The target is a von Hippel-Lindau disease tumour suppressor beta domain-containing protein from Euteleostomi.

Target sequence: MPQDGEPGPTLPLVRSLNSRIPVSAVFCNCTARVVRPLWVDFNGEPRPYHDLQPGTGRKMCTFVGHPWLFRDAETNDPMKVNSKDLFLPTPAASGNPTMAKITLPVYTLKDRALQ

Starting minibinder: QSLREMLSEMSEEELRDNFEMMEDIAEYPGFSRRQLRRLRRLMRRVIRAARRGRAGAAIDDFVRFWNRAWDAADRAQQ

Backbone model:
């Protein structure tokens, strides 16, 4: 369905904040699918970046307050990242890279009942 | 981990991928056309230096410019 229009002067709740605090991350595609990372920009619009081949990882320099989501590159089906819908970069306490583990969604009986 | 340290650990291909994203980020908060041209030149210098195995100084120059340009872009939006 097309939107009736853009929201008023307020910005969408899920969007990148104007932060330059860097976060070292690894996007790890733990699926048998080709995964498309999407950066949620400063206007809340998902922007696609280079596909991740199955079983591969990619070092990423991202920023605190910059959300990411992940989809199947072929079907556009949503993926989980660290068992959630969004990856919200935060620095790891140890100084090690923050892992973004991308997996297929697991449907529960509750999810099926809502269909 | 600092931006310098992150970039110093990346392969040439990882640097290229990350530079594409960083360019999009820079365009949005309003880096000027001159700043974006300088940013792209510094990115190319990093890539060339990484191929020769001697990227440290090029990374330092890039990070210094990035931080200064970002600060200027923030002030311009105030």
């Amino acid at each position: 369905m097309p939107q009736d229009g853009e929201p008023g002067p307020t910005l969408p709740l899920v969007r990148s904040l104007n932060s330059r605090i860097p976060v070292s991350a690894v996007f790890c595609n733990c699926t048998a699918r080709v995964v498309r990372p999407l950066w949620v920009d400063f206007n809340g619009e998902p922007r696609p970046y280079h596909d991740l081949q199955p079983g591969t990882g990619r070092k990423m320099c991202t920023f605190v307050g910059h959300p990411w989501l992940f989809r199947d590159a072929e079907t556009n089906d949503p993926m989980k990242v660290n068992s959630k819908d969004l990856f919200l970069p935060t620095p790891a306490a140890s100084g090690n890279p923050t892992m973004a583990k991308i997996t297929l969604p697991v449907y529960t009986l509750k999810d099926r009942a809502l269909q | 981990q600092s931006l310098r340290e992150m970039l110093s650990e990346m392969s040439e291909e990882e640097l290229r991928d990350n530079f594409e994203m960083m360019e999009d980020i820079a365009e949005y908060p309003g880096f000027s056309r001159r700043q974006l041209r300088r940013l792209r030149r510094l990115m190319r210098r990093v890539i060339r230096a990484a191929r020769r195995g001697r990227a440290g100084a090029a990374i330092d120059d890039f990070v210094r410019f990035w931080n200064r340009a970002w600060d200027a872009a923030d002030r311009a939006q105030q």

All structures and mutation effects here are computational predictions, not measurements.

## Step 1: E14L

Glu14, in the binder's helix 2, rests against target Lys59. With leucine there, the design ranks far worse and cannot be placed reliably on the target. An acidic side chain probably suits this basic neighbourhood, so the starting design remains the current lead.

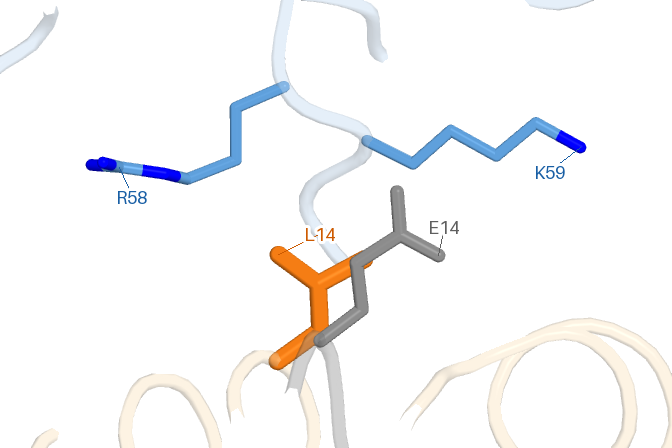
E14L beside target Arg58 and Lys59, with the old side chain gray, the new one orange and target residues blue. The close-ups each come from a single predicted structure, whose polar contacts are dashed; a bond that most other predictions lack is treated as absent in the text.

## Step 2: Y28M

The binder's loop residue Tyr28 touches target Phe42 and hydrogen-bonds to target Asn43. The modelled interface deteriorates with methionine. Met28 reaches target Asn18 and Phe42 but leaves Asn43, a loss that may matter in this background.

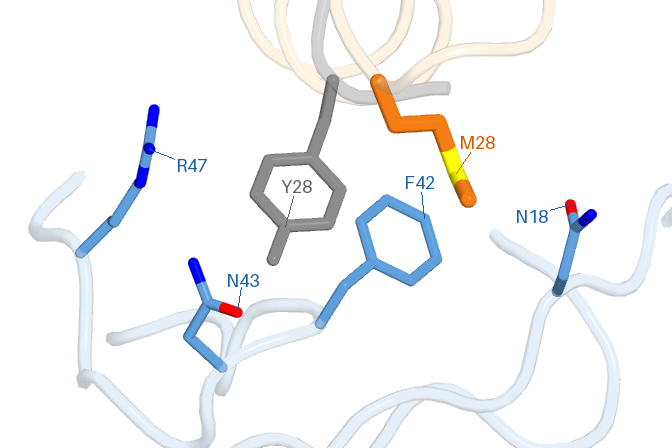
Y28M with target Asn18, Phe42, Asn43 and Arg47.

## Step 3: Y28L/W70D

Tyr28 is replaced again, along with Trp70 in helix 4, which lies against target Arg20. The pair is predicted to be deleterious. Leu28 keeps only target Phe42, and Asp70 makes no lasting contact, despite a charge complementary to arginine. Either loss could be responsible.

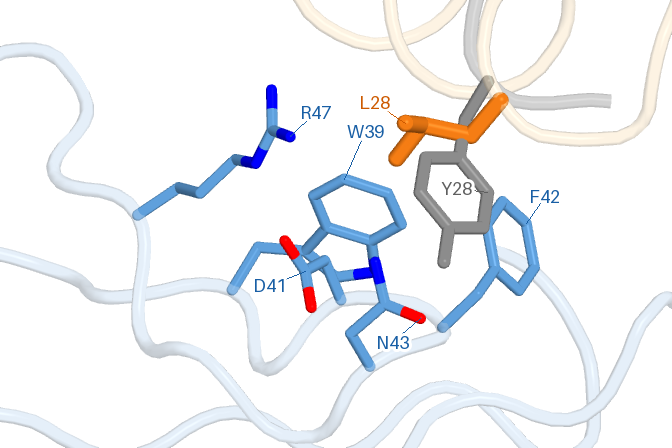
Y28L with target Trp39, Phe42 and Asn43.

## Step 4: E14Q/Y28W

The binder residues facing target Lys59 and Phe42 change together. This variant ranks far worse, with no dependable binding position. Glutamine keeps the shape of Glu14 without its charge, which fits step 1, although the bulky tryptophan may contribute.

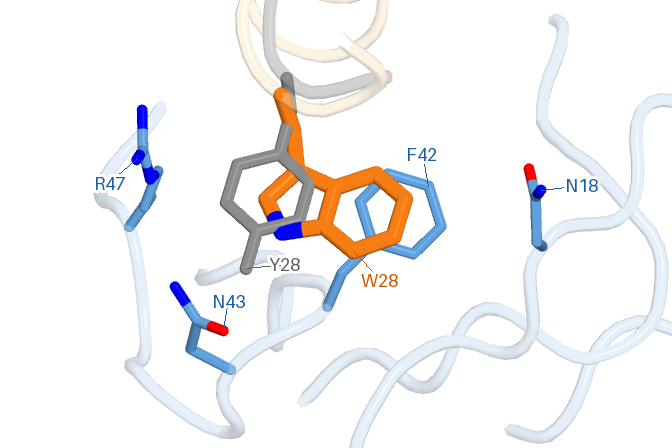
Y28W with target Phe42, Asn43 and Arg47.

## Step 5: F65H

Phe65, in the binder's helix 4, has no consistent contact with the target. The modelled interface improves, and F65H becomes the current lead. His65 also stays clear of the target, so the contacts do not explain the gain.

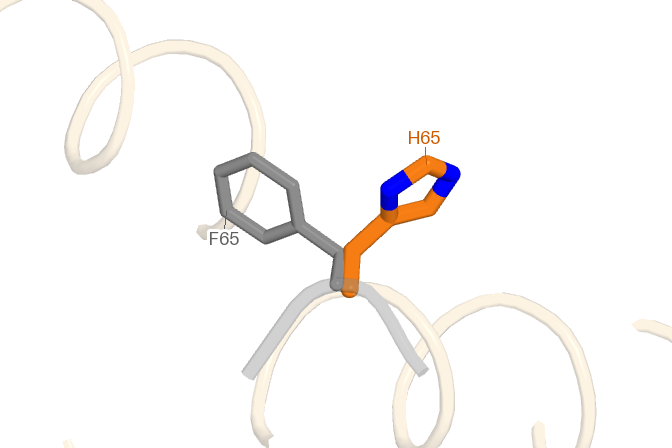
F65H, with no target residue near enough to draw.

## Step 6: M21W/D71W

Met21 in helix 2 nestles against target Tyr49 and Trp68, while Asp71 in helix 4 forms a salt bridge with target Arg20. Two tryptophans are predicted to be strongly deleterious, leaving the binder's placement uncertain. A rigid ring may not fit where flexible methionine does, and the salt bridge is sacrificed too.

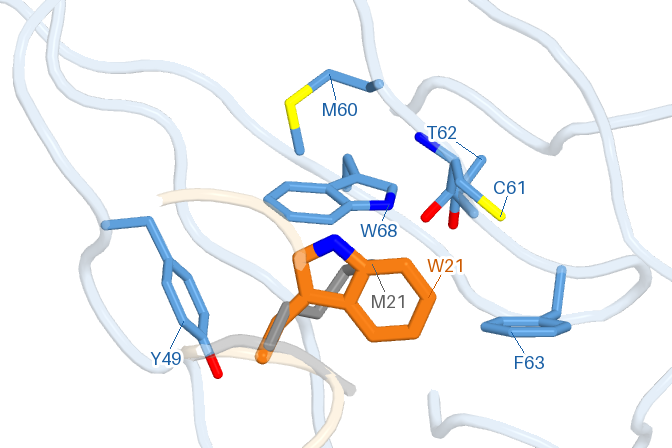
M21W laid onto the earlier pose, with target Tyr49, Met60 and Trp68.

## Step 7: D24A/Y28N

In the current lead, Asp24 in helix 2 forms a salt bridge with target Arg47 and a hydrogen bond with target Tyr49, and Tyr28 touches target Phe42. The modelled interface deteriorates sharply. Ala24 meets target Trp39, and Asn28 retains Phe42. Hydrogen bonds from binder Asn18 to target Lys59 and from binder Glu20 to target His50 also vanish, so a wider shift may be the cause.

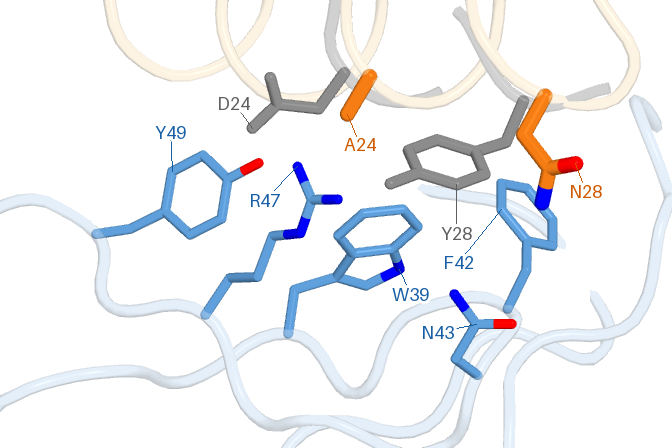
D24A/Y28N with target Trp39, Phe42, Arg47 and Tyr49.

## Step 8: E20R/D24E

Glu20 in helix 2 touches target Tyr49 and hydrogen-bonds to target His50, one turn from Asp24 and its salt bridge. The double mutant ranks worse. Binder Arg20 bonds to the backbone of target Pro48 instead, while Glu24 keeps the Tyr49 bond but drops target Arg47. Added positive charge may suit this basic surface poorly.

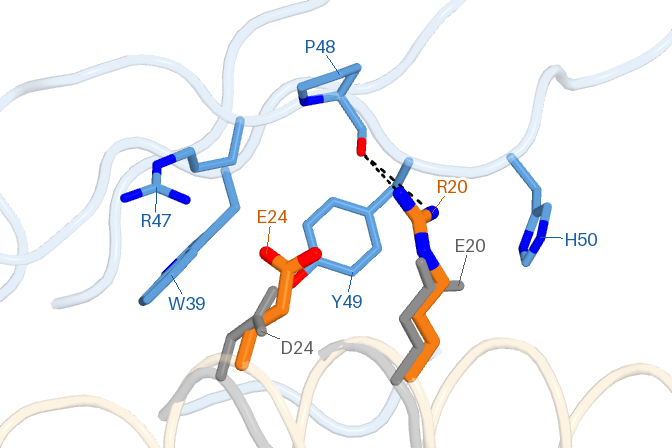
E20R/D24E with target Arg47, Pro48, Tyr49 and His50.

## Step 9: R16E/N18S/Y28N

In helix 2, Arg16 makes no regular target contact, while Asn18 touches target Met60 and hydrogen-bonds to the backbone of target Lys59 and Cys61. Tyr28 adjoins target Phe42. The trio is predicted to be beneficial and joins F65H in the current lead.

Ser18 keeps the Cys61 bond, Asn28 keeps Phe42, and Glu16 remains unengaged. Binder Met21 gains target Trp39 and Thr62. The smaller serine may let the helix settle closer, and the charge reversal may help at a distance, but no mutation can be credited alone.

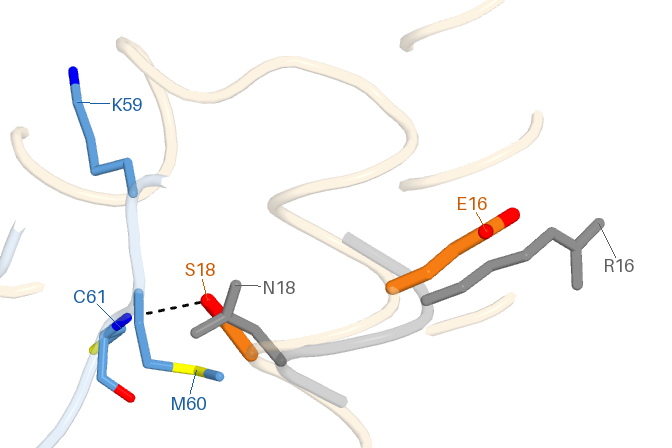
R16E/N18S with target Lys59, Met60 and Cys61.

## Step 10: Q1V/D71V

Gln1, at the binder's N-terminus, only grazes target Pro22, Ser24 and Gly95, and Asp71 pairs with target Arg20. The two valines are predicted to be neutral and are not kept. Val1 touches target Gly95 and Val71 loses its partner, suggesting that this salt bridge is dispensable or compensated.

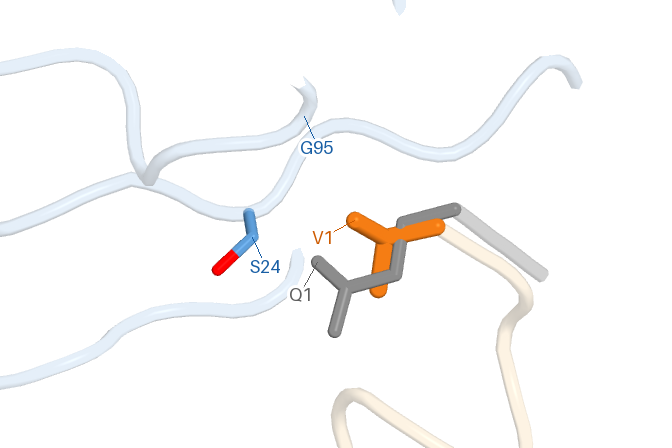
Q1V with target Ser24 and Gly95.

## Step 11: D17Q

Asp17 in helix 2 forms a salt bridge with target Arg58, hydrogen-bonds to target His50 and touches target Met60. With glutamine, the design ranks worse. Gln17 keeps the His50 bond and still touches Arg58, but cannot form a salt bridge, so the missing charge is the likely cost.

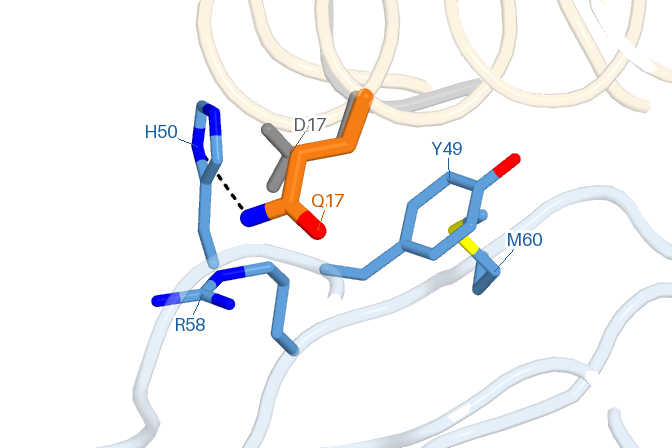
D17Q with target His50, Arg58 and Met60.

## Step 12: E14W/M21W/N28I

Binder Glu14 now hydrogen-bonds to the backbone of target Lys59. Met21 sits among target Trp39, Tyr49, Thr62, His66 and Trp68, and Asn28 touches target Phe42. The combination is predicted to be strongly deleterious, and no trustworthy pose emerges. Lost charge at binder position 14 and crowding at 21 would both fit earlier steps.

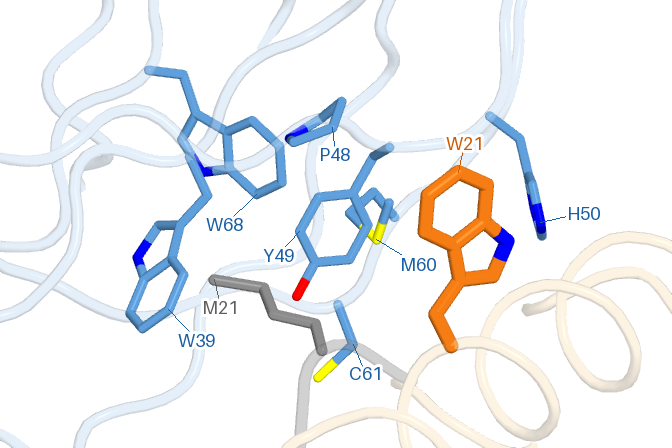
M21W laid onto the earlier pose, with target Trp39, Tyr49 and Trp68.

## Step 13: E20Y/W66L

Glu20 lies against target Tyr49, and Trp66 in helix 4 against target Phe63. The modelled interface deteriorates greatly. Tyr20 retains Tyr49, but Leu66 loses contact, and binder Trp70 takes up Phe63. Losing an aromatic partner or another negative charge could explain the drop.

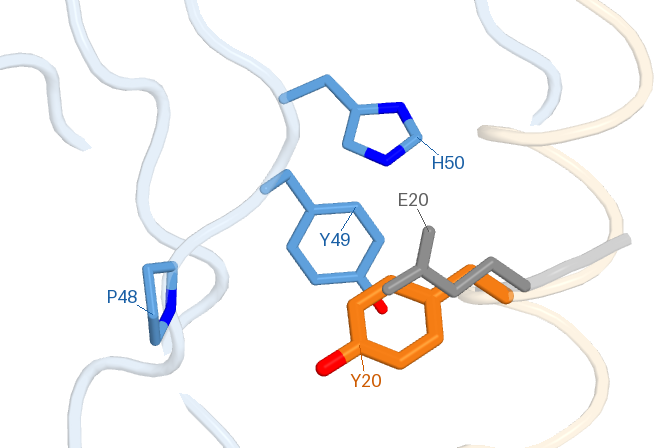
E20Y with target Pro48, Tyr49 and His50.

## Step 14: M22I/N67Q/Q77Y

Met22 in helix 2 touches target Phe63. In helix 4, Asn67 has a backbone hydrogen bond with target Arg20, and Gln77 brushes target Asn18. This set ranks worse. Ile22 still meets Phe63, but neither Gln67 nor Tyr77 holds a contact, so helix 4 may be seated less well.

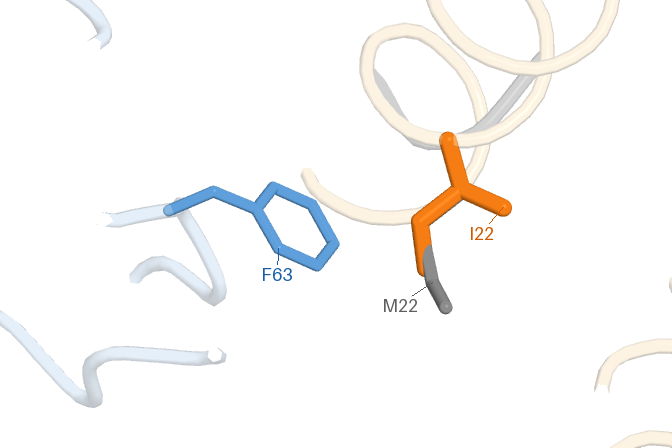
M22I with target Phe63.

## Step 15: D24A/W70R

Binder Asp24 engages target Trp39, Arg47 and Tyr49, while Trp70 spans target Asn18, Ser19 and Arg20. The modelled interface improves, and both mutations enter the current lead.

Ala24 keeps only Trp39, and Arg70 only Arg20. Elsewhere, binder Gln1, Met6 and Glu14 gain target Ser24, Cys61 and Arg58 respectively, so the binder may sit better overall. D24A, like Y28N, was part of the steep decline in step 7, suggesting that its effect depends on the surrounding sequence.

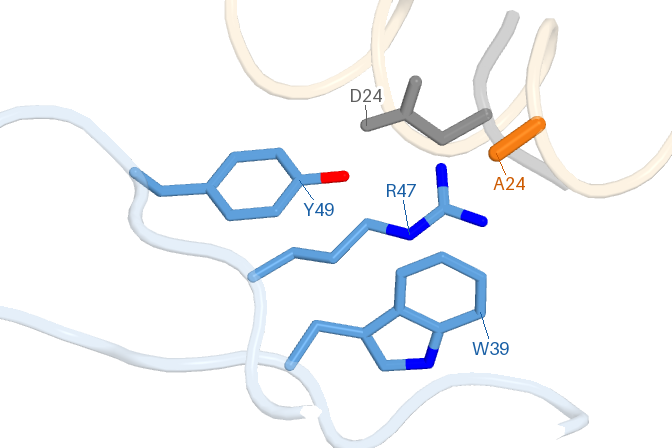
D24A with target Trp39, Arg47 and Tyr49.

## Step 16: E14Q/F31T

Binder Glu14 lies against target Arg58 and Lys59 and bonds to the latter's backbone, whereas loop residue Phe31 makes no persistent contact. The result ranks far worse. Gln14 merely touches Lys59, Thr31 stays unengaged, and binder Glu9 and Met10 lose Lys59. The missing charge is again the likely cause, though F31T could affect the fold.

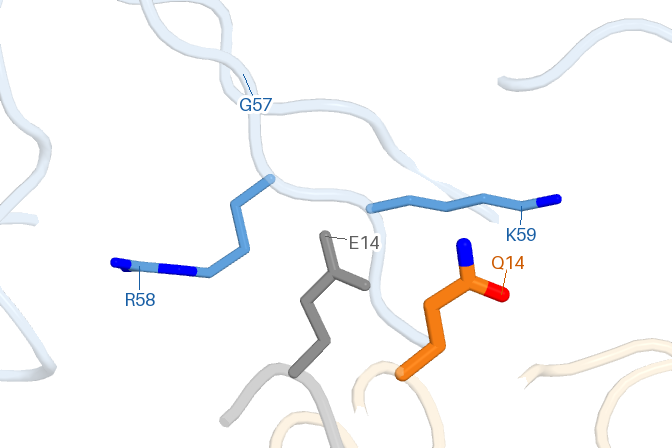
E14Q with target Gly57, Arg58 and Lys59.

## Step 17: S18A/I25L

In helix 2, Ser18 hydrogen-bonds to the backbone of target Cys61, and Ile25 contacts target Arg20, Phe63 and His66. The pair is predicted to be deleterious. Ala18 has no hydroxyl to make that bond, Leu25 trades target His66 for Phe42, and binder Trp66 leaves Phe63. Either the missing bond or the altered packing may be responsible.

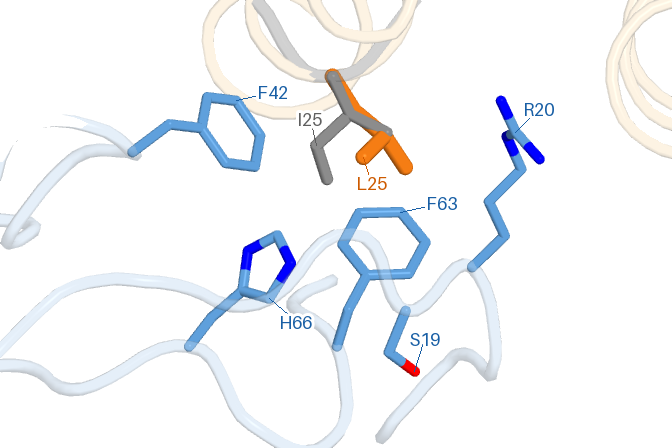
I25L with target Arg20, Phe42, Phe63 and His66.

## What the predictions favor

The best design comes from step 15 and carries R16E/N18S/D24A/Y28N/F65H/W70R. It ranks far better than the start, with a confidently modelled interface.

Final sequence: QSLREMLSEMSEEELEDSFEMMEAIAENPGFSRRQLRRLRRLMRRVIRAARRGRAGAAIDDFVRHWNRARDAADRAQQ

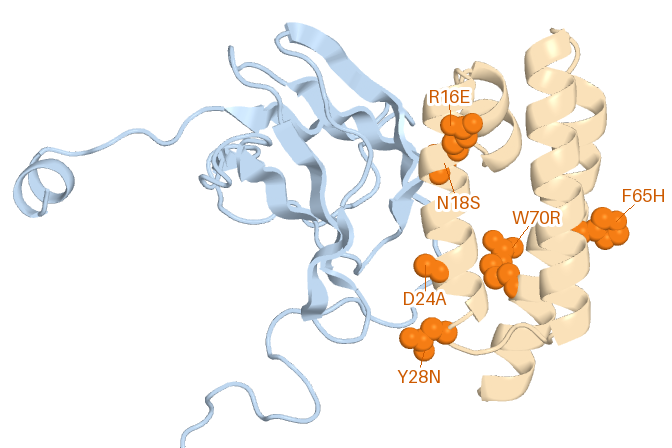
The final complex, with the target pale blue, the binder pale orange and mutated side chains as orange spheres.

The predictions favor a binder whose helix 2 carries most of the interface. The clearest preference, supported by single mutations, is for acidic side chains at binder positions 14 and 17, facing target Lys59, Arg58 and His50. Position 18 appears to need a small polar residue that can bond to the backbone of target Cys61. Flexible Met21 suits the aromatic patch around target Trp39, Tyr49 and Trp68, while Met22, Ile25 and Trp66 supply hydrophobic cover for target Phe63. Binder Met6 and Met10 flank target Cys61, and Asp74 pairs with target Arg20, though these binder positions are untested.

Binder positions 24, 28 and 70 accept alanine, asparagine and arginine in suitable combinations. Avoid neutralizing Glu14 or Asp17. On weaker evidence from combined mutations, also avoid tryptophan at binder position 21 and the replacement of Glu20 or Trp66.